User: The target is a Knr4/Smi1-like domain-containing protein from Archangiaceae, and the binder is a 78-residue minibinder.
Target sequence: MKIQWEPYLWTEPHPVDSQVLDQLEQQWKLKLPDLYRELVSTYQGMGPEPCAFNVGTGNDAFSVLLIVSADREKEAYSISRAHDVLSPHVPAGIFPFALTPGGEYLCFDYRNAPEQPRVVLVTAEMSIHPIADNFMSFMNSLYNG
Starting binder sequence: PLSPRQRLAIKLAVRKFERKLYRALSGKGDATFVIRFPSDGDDDIIFEVRLRKDEDVDDDEIEEILEEFFAELREVIR

A model of the two together, with the target as the first chain:
């Protein structure tokens, strides 16, 4: 399945060096999936096409990768801000990486998979819904809506 | 009540128009879309758009984007 990454937060790509991701791993005390590191270093703040996915008996869409670099004007899309919003309301081991159009979070779930996290949706009600067993499977599940 | 197809179409519209809005702002502002679908019952869909822009951002372009968004929503819901 071929993913096309489209501009979302900016008109041009804003790539980051791997040191930014190393610092995030150190701060969160985890290993990020290798594919995610590859994609976010190039495509932070961008969104995939196709973007639709199934969750439970319904569906949703992958809007945009949260940005990992500091940016005052895009603070609402910062991965650190998203984690601050979520962390009081979800169990430890759940870390956001992307947004959906409804303002909900796609997250890595390390609770029962410390080396290769599952992908879950965290809803506005702070319910946690499984999507995929790992990030690669999640990305391969995206379809045209 | 909205079908799953209609809910996805609305989410895709929000995604599309948020991208258009960010392009029109060109780093001189910020926009946040929030949508809430009714869980059970007949409550309306709630849309909240928060917009911050500098004075030199073209208001007409922003308003045109929002008008297109709501026109698309009316077609999906119809």
């Amino acid at each position: 399945m071929k993913i096309q990454w489209e501009p979302y937060l900016w008109t041009e790509p804003h790539p980051v060096d791997s040191q930014v991701l190393d610092q995030l791993e150190q701060q969160w005390k985890l290993k990020l999936p290798d594919l995610y590191r590859e994609l976010v270093s190039t495509y932070q703040g961008m969104g995939p096409e196709p973007c639709a996915f199934n969750v439970g008996t319904g569906n949703d869409a992958f809007s945009v990768l949260l940005i990992v670099s500091a940016d005052r004007e895009k603070e609402a899309y910062s991965i650190s801000r998203a984690h601050d919003v979520l962390s009081p309301h979800v169990p430890a081991g759940i870390f956001p990486f992307a947004l959906t159009p409804g303002g909900e979070y796609l997250c890595f779930d390390y609770r029962n998979a410390p080396e290769q996290p599952r992908v879950v949706l965290v809803t506005a009600e702070m319910s946690i819904h499984p999507i995929a067993d790992n990030f690669m499977s999640f990305m391969n599940s995206l379809y045209n809506g | 009540p909205l079908s799953p197809r209609q809910r996805l179409a609305i989410k895709l519209a929000v995604r599309k128009f948020e991208r258009k809005l960010y392009r029109a702002l060109s780093g001189k502002g910020d926009a946040t879309f929030v949508i809430r679908f009714p869980s059970d019952g007949d409550d309306d869909i709630i849309f909240e758009v928060r917009l911050r822009k500098d004075e030199d951002v073209d208001d007409d372009e922003i308003e045109e984007i929002l008008e297109e968004f709501f026109a698309e929503l009316r077609e999906v819901i119809r």
Where on the target does this binder sit?

Expert: On a mixed surface of strands and loops. The target offers acidic residues (E6, E49, D60, E73), the aromatics Y8 and Y77, a small patch around A52, N59 and G145, and a ridge at P101 and G102. Most of the binder's contacts come from helix 1: L8 packs on A52, N59 and D60, K11 pairs with D60, R15 with E49, and R19 with E6 and E49. Strand 1 adds A31 and I35. All of this is computed: structures and binding outcomes alike are predictions, not measurements. Each mutant is compared with the incumbent, the best design so far, and replaces it only if it is a better predicted binder.

User: Take L8N/R23T/K28N. L8 and R23 are on helix 1 and K28 is in the loop after it. What happens?

Expert: This mutant is predicted to be harmful. L8 packs on the target's A52, N59 and D60, whereas N8 only grazes N59. R23 and K28 have little contact to lose. The pose shifts, and L12 loses its packing on G145; new salt bridges from R7 and K11 to the target's E104 don't make up for it. A likely reason is that polar asparagine replaces greasy leucine in a packed spot.

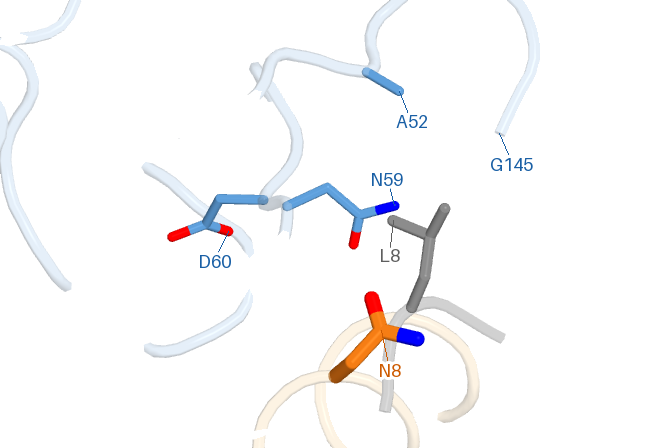
L8N, with the old side chain in gray, the new one in orange and target residues A52, N59, D60 and G145 in blue. These views use one predicted model apiece and draw its polar contacts as dashes; a bond that most other predictions lack is treated as absent in the text.

User: And L8K/F33H, the second edit being on strand 1?

Expert: The calculation strongly disfavors it. The model finds no placement it trusts, so there are no new contacts to compare. In the incumbent, L8 has its packing role and F33 has no lasting contact with the target. Lysine's charge probably suits the L8 patch poorly, but F33H could share the blame.

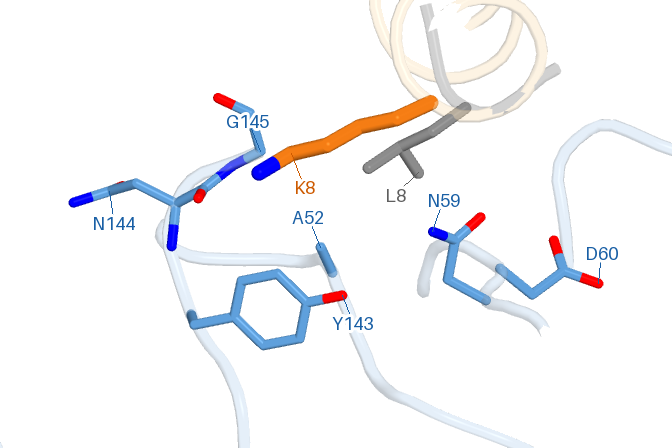
L8K laid onto the earlier design's pose, near target residues A52, N59, D60 and G145.

User: What about V14F/G27K, on helix 1 and in the loop?

Expert: It is a better predicted binder, so both edits carry forward and this mutant becomes the incumbent. V14 packs on the target's P101; F14 covers both P101 and G102. K27, like G27, makes no steady contact. E18 now hydrogen-bonds to S63 and to the backbone of G102, although K11 loses its hydrogen bond to the backbone of N59. The larger aromatic ring plausibly covers more of the ridge, but the two edits are not separated.

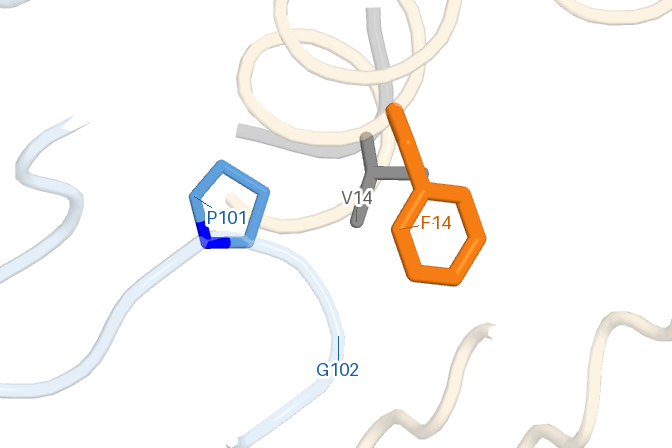
V14F beside target residues P101 and G102.

User: Now P4K/L8V, both on helix 1?

Expert: A much poorer predicted binder. No reliable pose emerges, so the contacts can't show why. P4 only brushes the target's N59, while L8 packs on A52, N59 and D60. Valine is smaller than leucine and may fill that patch less well; the part played by P4K is unknown.

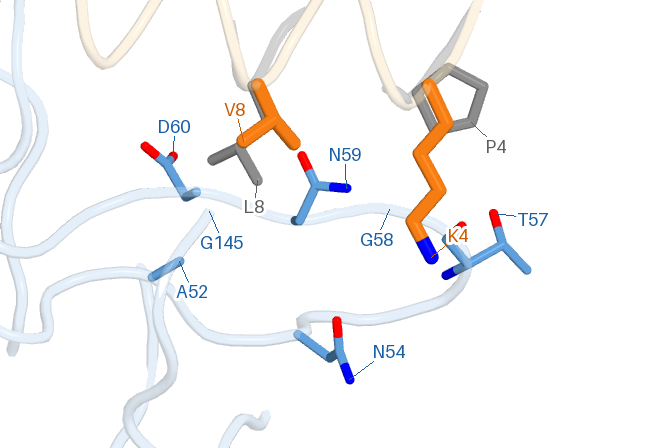
P4K and L8V laid onto the earlier design's pose, near target residues A52, G58, N59 and D60.

User: R15Y/Y22W puts two aromatics on helix 1. Does that help?

Expert: No, it is predicted to be harmful. R15 holds a salt bridge with the target's E49 and hydrogen-bonds to the backbone of P48 and F62. Y15 still packs on C51, S63 and P101 but gives up the E49 pairing. W22 touches more than Y22 did, adding Y8 and K74 to L9 and Y77. Losing a positive charge beside E49 is the likelier cost.

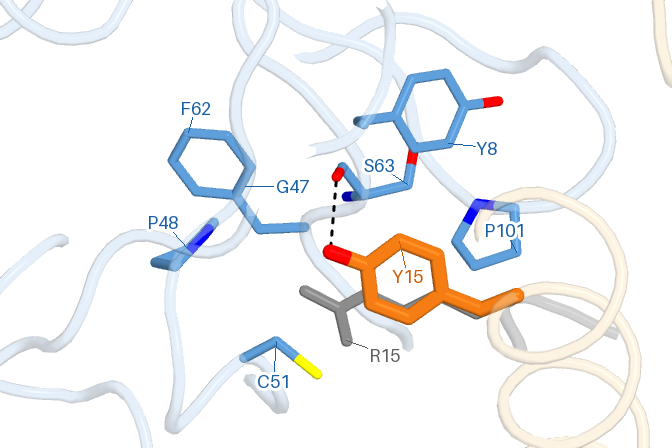
R15Y among target residues Y8, P48, C51, F62, S63 and P101.

User: And P4E/L8Y/F14Y, all on helix 1?

Expert: This one is strongly disfavored by the calculation, even though Y8 gains contacts, reaching A61 and G145 as well as A52, N59 and D60. E4 merely skims G58, and Y14 keeps P101 but loses G102. Nearby, L12 lets go of G145 and E18 of S63. Perhaps the bulkier Y8 displaces its neighbors, but three edits came together.

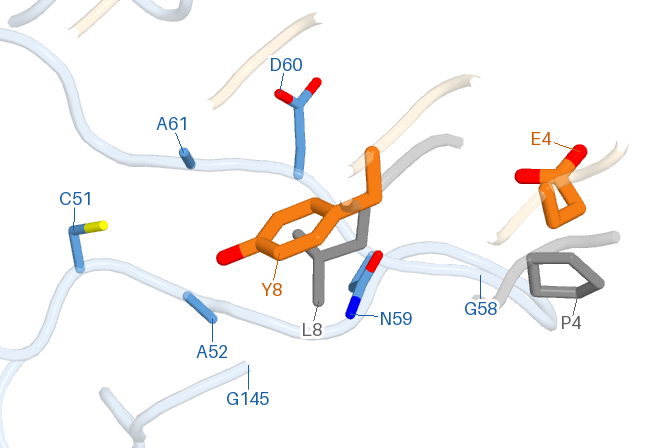
P4E and L8Y near target residues A52, G58, N59, D60, A61 and G145.

User: Next, K11I/R19N on helix 1 with F33L on strand 1?

Expert: Far worse than the incumbent, by prediction. The modelled pose can't be trusted, so only the old contacts are informative. K11 pairs with the target's D60, R19 pairs with E49 and packs on Y8, and F33 makes only light contacts. The first two edits remove positive charges that face acidic residues, which is a reasonable suspicion rather than a proven cause.

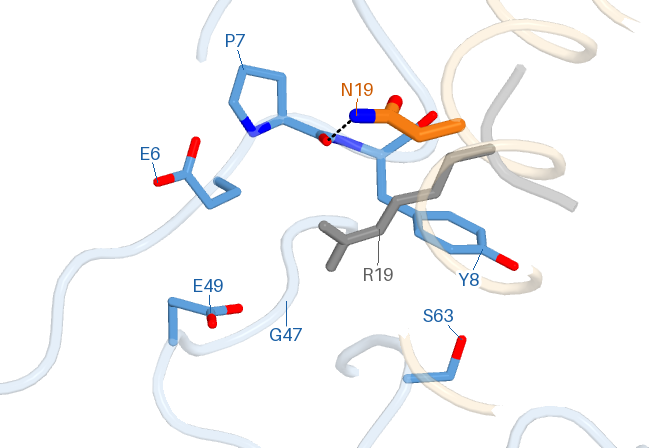
R19N near target residues E6, Y8 and E49.

User: R15Y again, this time with E18D?

Expert: The prediction is again harmful, and severely so. With no dependable pose, the new contacts are unknown. At stake are R15's salt bridge with E49 and E18's hydrogen bonds to S63 and the backbone of G102. Tyrosine can't replace arginine's charge, and aspartate is shorter than glutamate; either could matter.

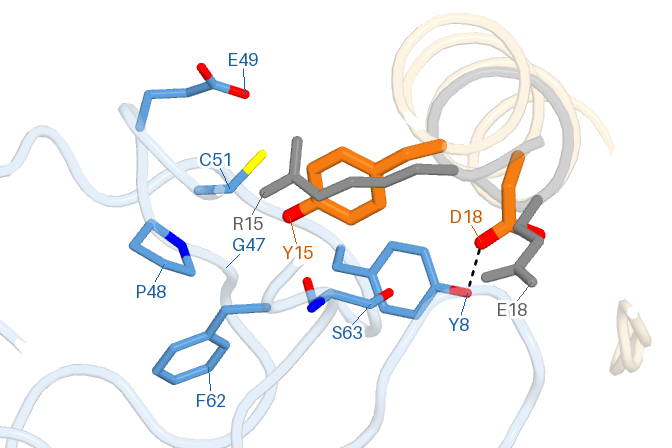
R15Y and E18D near target residues Y8, E49, C51, F62 and S63.

User: What do R23M, at the end of helix 1, and T32F/F33W, on strand 1, do together?

Expert: They make a much poorer predicted binder. W33 packs on the target's Y77, but M23 and F32 lose the light contacts of R23 and T32. The pose shifts, R19 loses its salt bridge with E49, and A31 loses its backbone hydrogen bond to Y77. Adding aromatic surface seems not to repay those losses, though no single edit can be blamed.

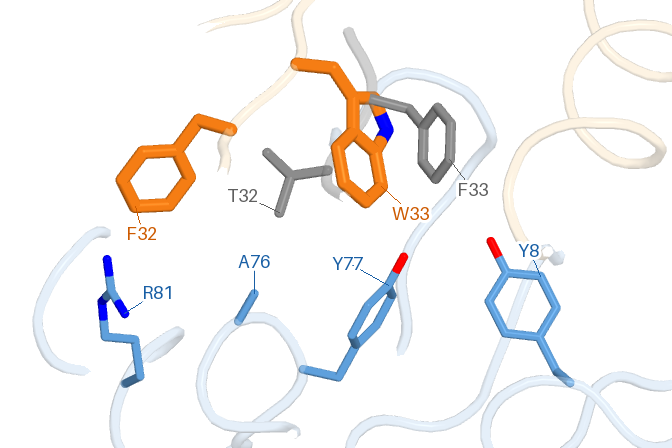
T32F and F33W near target residues Y8, A76, Y77 and R81.

User: K11Y on helix 1, with V34D/I35H on strand 1?

Expert: Strongly disfavored by the calculation, again without a pose worth reading. K11 has its salt bridge with D60, and I35 packs on G102 and shares a backbone-to-backbone hydrogen bond with it; V34 only brushes G102. Tyrosine lacks lysine's positive charge, which may count here, but the three edits can't be told apart.

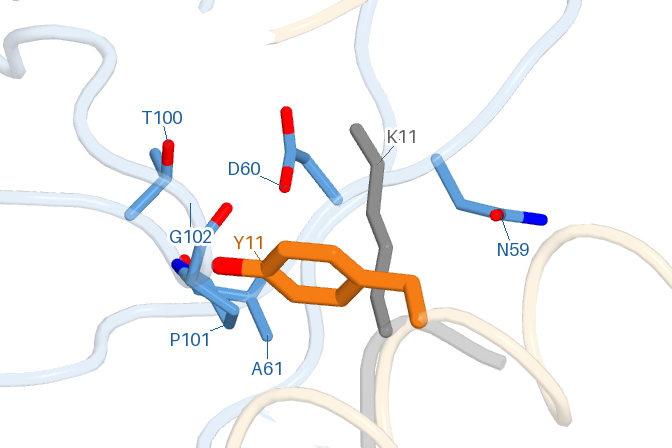
K11Y laid onto the earlier design's pose, near target residues N59, D60 and P101.

User: E18D/R23K on helix 1, plus F33Y on strand 1?

Expert: Predicted to be very harmful. D18 bonds to the target's Y8 but no longer to S63 or the backbone of G102. K23 packs on T11, and Y33 has no lasting contact. K11 also loses its salt bridge with D60. Aspartate's shorter reach fits the change at E18, though not necessarily the whole drop.

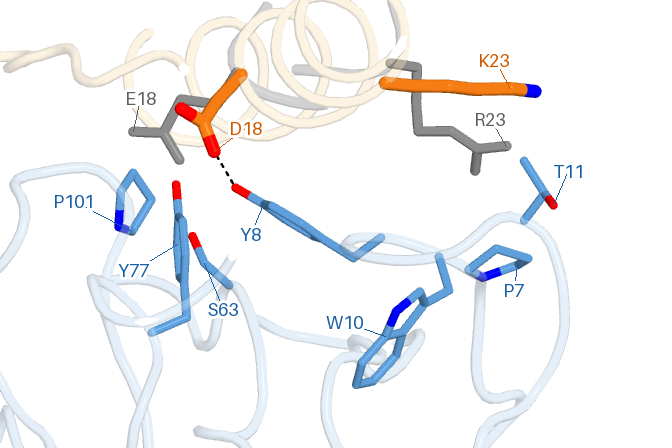
E18D and R23K near target residues Y8, T11, S63 and P101.

User: How does K11R/Y22F/F33W fare?

Expert: Much worse, by prediction, and the contacts don't fully explain it. R11 keeps the salt bridge with D60 and the packing on D60 and P101. F22 packs on the target's Y8, L9, K74 and Y77, more than Y22 did. W33 loses F33's light contacts, and E18 swaps its hydrogen bond from S63 to Y77. One possible factor is that phenylalanine has no polar group to offer at position 22.

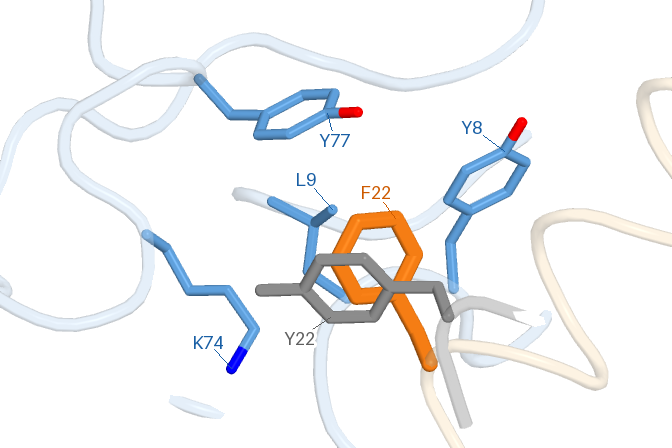
Y22F near target residues Y8, L9, K74 and Y77.

User: L8M/K11F/E18N, all on helix 1?

Expert: The calculation disfavors this mutant. M8 packs on D60 and A61 but leaves A52 and N59. F11 packs on C51, A61, S63 and P101 without the D60 salt bridge, and N18 has only slight contact with P7 and Y8. The pose moves too. Exchanging lysine's charge for a greasy ring beside an aspartate is one likely cost among several.

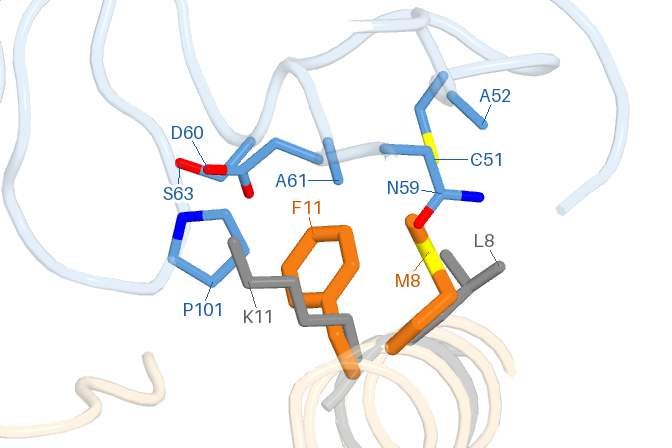
L8M and K11F, with the old binder laid onto the new pose, near target residues A52, N59, D60, A61 and P101.

User: Then L8I/K11L, a gentler-looking pair?

Expert: Still a poorer predicted binder than the incumbent. I8 packs on A52, N59 and G145, and L11 stays against D60 and P101, but the salt bridge with D60 is gone. R7 gains hydrogen bonds to N59, while I35 loses its backbone pairing with G102. Packing without charge at position 11 appears insufficient, though L8I may contribute.

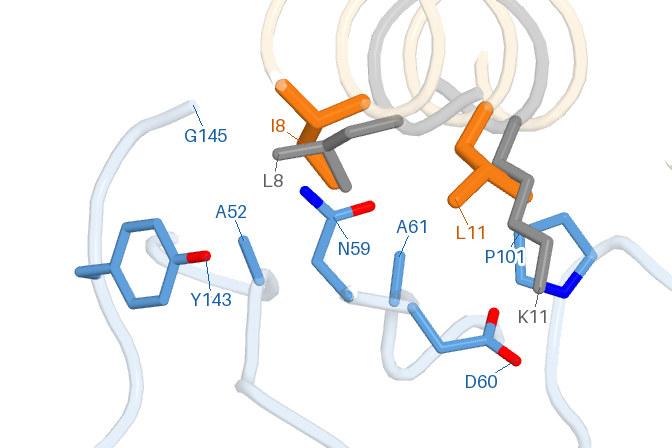
L8I and K11L near target residues A52, N59, D60, P101 and G145.

User: P4E/Y22H on helix 1 with V34K on strand 1?

Expert: This is predicted to be very helpful, by a large margin. It becomes the incumbent, and all three edits join V14F and G27K. E4 packs on the target's G58. H22 packs on Y8, L9 and Y77 and adds a hydrogen bond to Y77, while K34 only skims G102 and G103. Elsewhere, K11 regains its hydrogen bond to the backbone of N59, and D30 forms a salt bridge with K74. Histidine is both aromatic and polar, which plausibly suits the spot, but the gain belongs to the set.

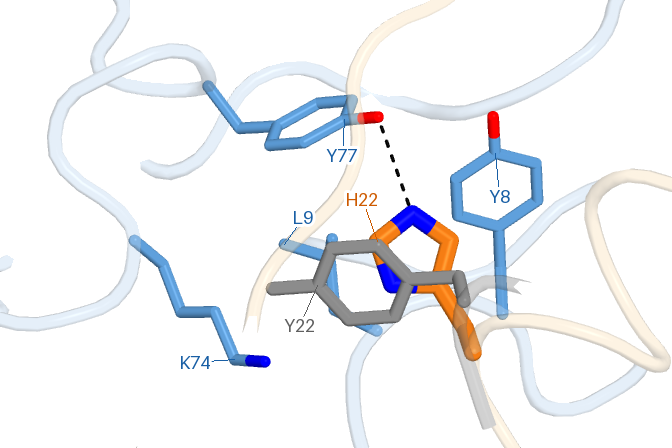
Y22H near target residues Y8, L9, K74 and Y77.

User: R36H on strand 1 and V76A on helix 2?

Expert: Harmless, according to the prediction: about level with the incumbent, which stays. Neither position has a steady target contact before or after, which fits the lack of change.

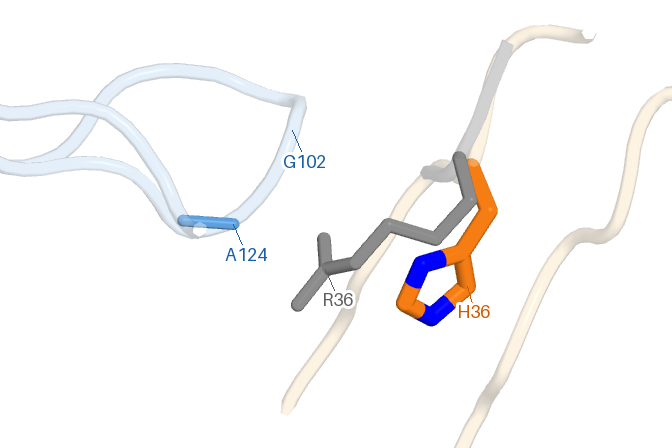
R36H, with target residues G102 and A124.

User: K11R/K27D?

Expert: Also predicted to be harmless, with no real change, so it isn't adopted. R11 keeps the salt bridge with D60 and the packing on D60 and P101, losing only the hydrogen bond to the backbone of N59. D27 brushes E73, much as K27 does. Arginine and lysine are both positively charged, so the swap is plausibly tolerated.

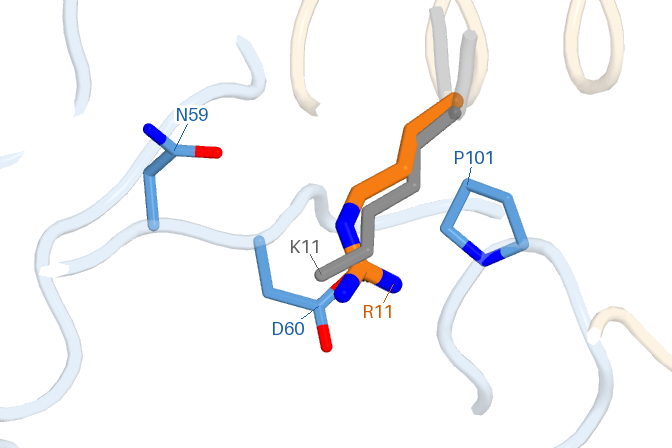
K11R near target residues N59, D60 and P101.

User: K27D again, now with A31V/I35A on strand 1?

Expert: A far poorer predicted binder. V31 keeps the backbone hydrogen bond to Y77, but A35 barely meets G102, losing I35's packing on P101 and G102 and its backbone pairing. E4 also leaves G58. Alanine's small side chain probably leaves the ridge uncovered, though A31V can't be cleared.

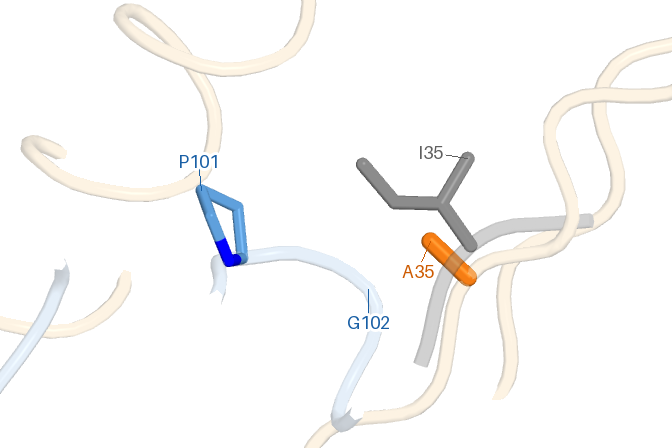
I35A beside target residues P101 and G102.

User: And R7K on helix 1 with D30T on strand 1?

Expert: No meaningful change is predicted, and the incumbent stays. Position 7 has no steady contact either way. T30 loses D30's salt bridge with K74, and R52 loses its hydrogen bond to the backbone of E73. Those polar contacts at the edge look dispensable in the model.

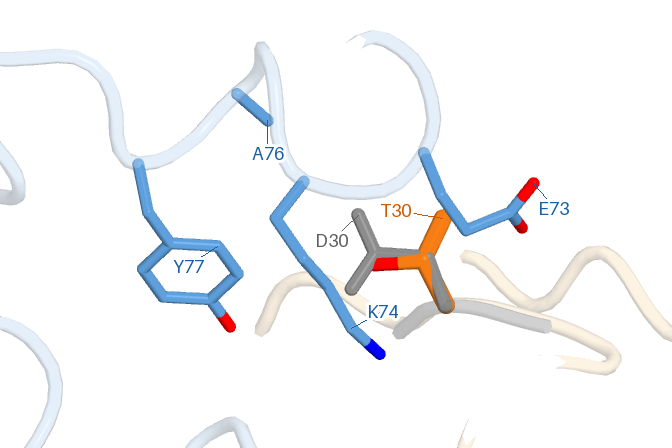
D30T near target residues E73, K74, A76 and Y77.

User: Which design is the overall best?

Expert: The P4E/Y22H/V34K mutant, which also carries V14F/G27K. It is a far better predicted binder than the starting design.
Best design: PLSERQRLAIKLAFRKFERKLHRALSKKGDATFKIRFPSDGDDDIIFEVRLRKDEDVDDDEIEEILEEFFAELREVIR

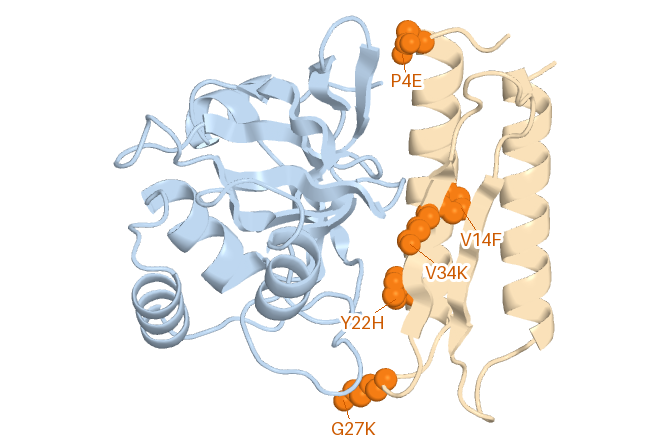
The whole complex, with the target in pale blue, the binder in pale orange and the side chains that differ from the start as orange spheres.

User: So what does this target want from a binder?

Expert: The predictions favor a helix that matches charge to charge and grease to grease. Position 8 wants leucine against A52 and N59: asparagine, lysine, valine, tyrosine, methionine and isoleucine all appear in poorer mutants, though never alone. Position 11 wants a positive charge facing D60. Arginine is tolerated in one pair, while uncharged replacements appear only in losing mutants. Keep arginine at 15 and 19 to face E49, and glutamate at 18, where aspartate and asparagine both come with losses.

At 14, phenylalanine suits the P101 and G102 ridge, and at 35 isoleucine is favored over alanine or histidine. At 22, histidine sits in the best design, while tryptophan and phenylalanine add contacts without a predicted gain. Avoid trading charges for aromatics, or counting contacts as proof of improvement. Positions 7, 36 and 76 look freer, at least for the mild edits tried. Because most edits came in groups, these are leanings of the model, and whether any of these designs really binds remains unknown.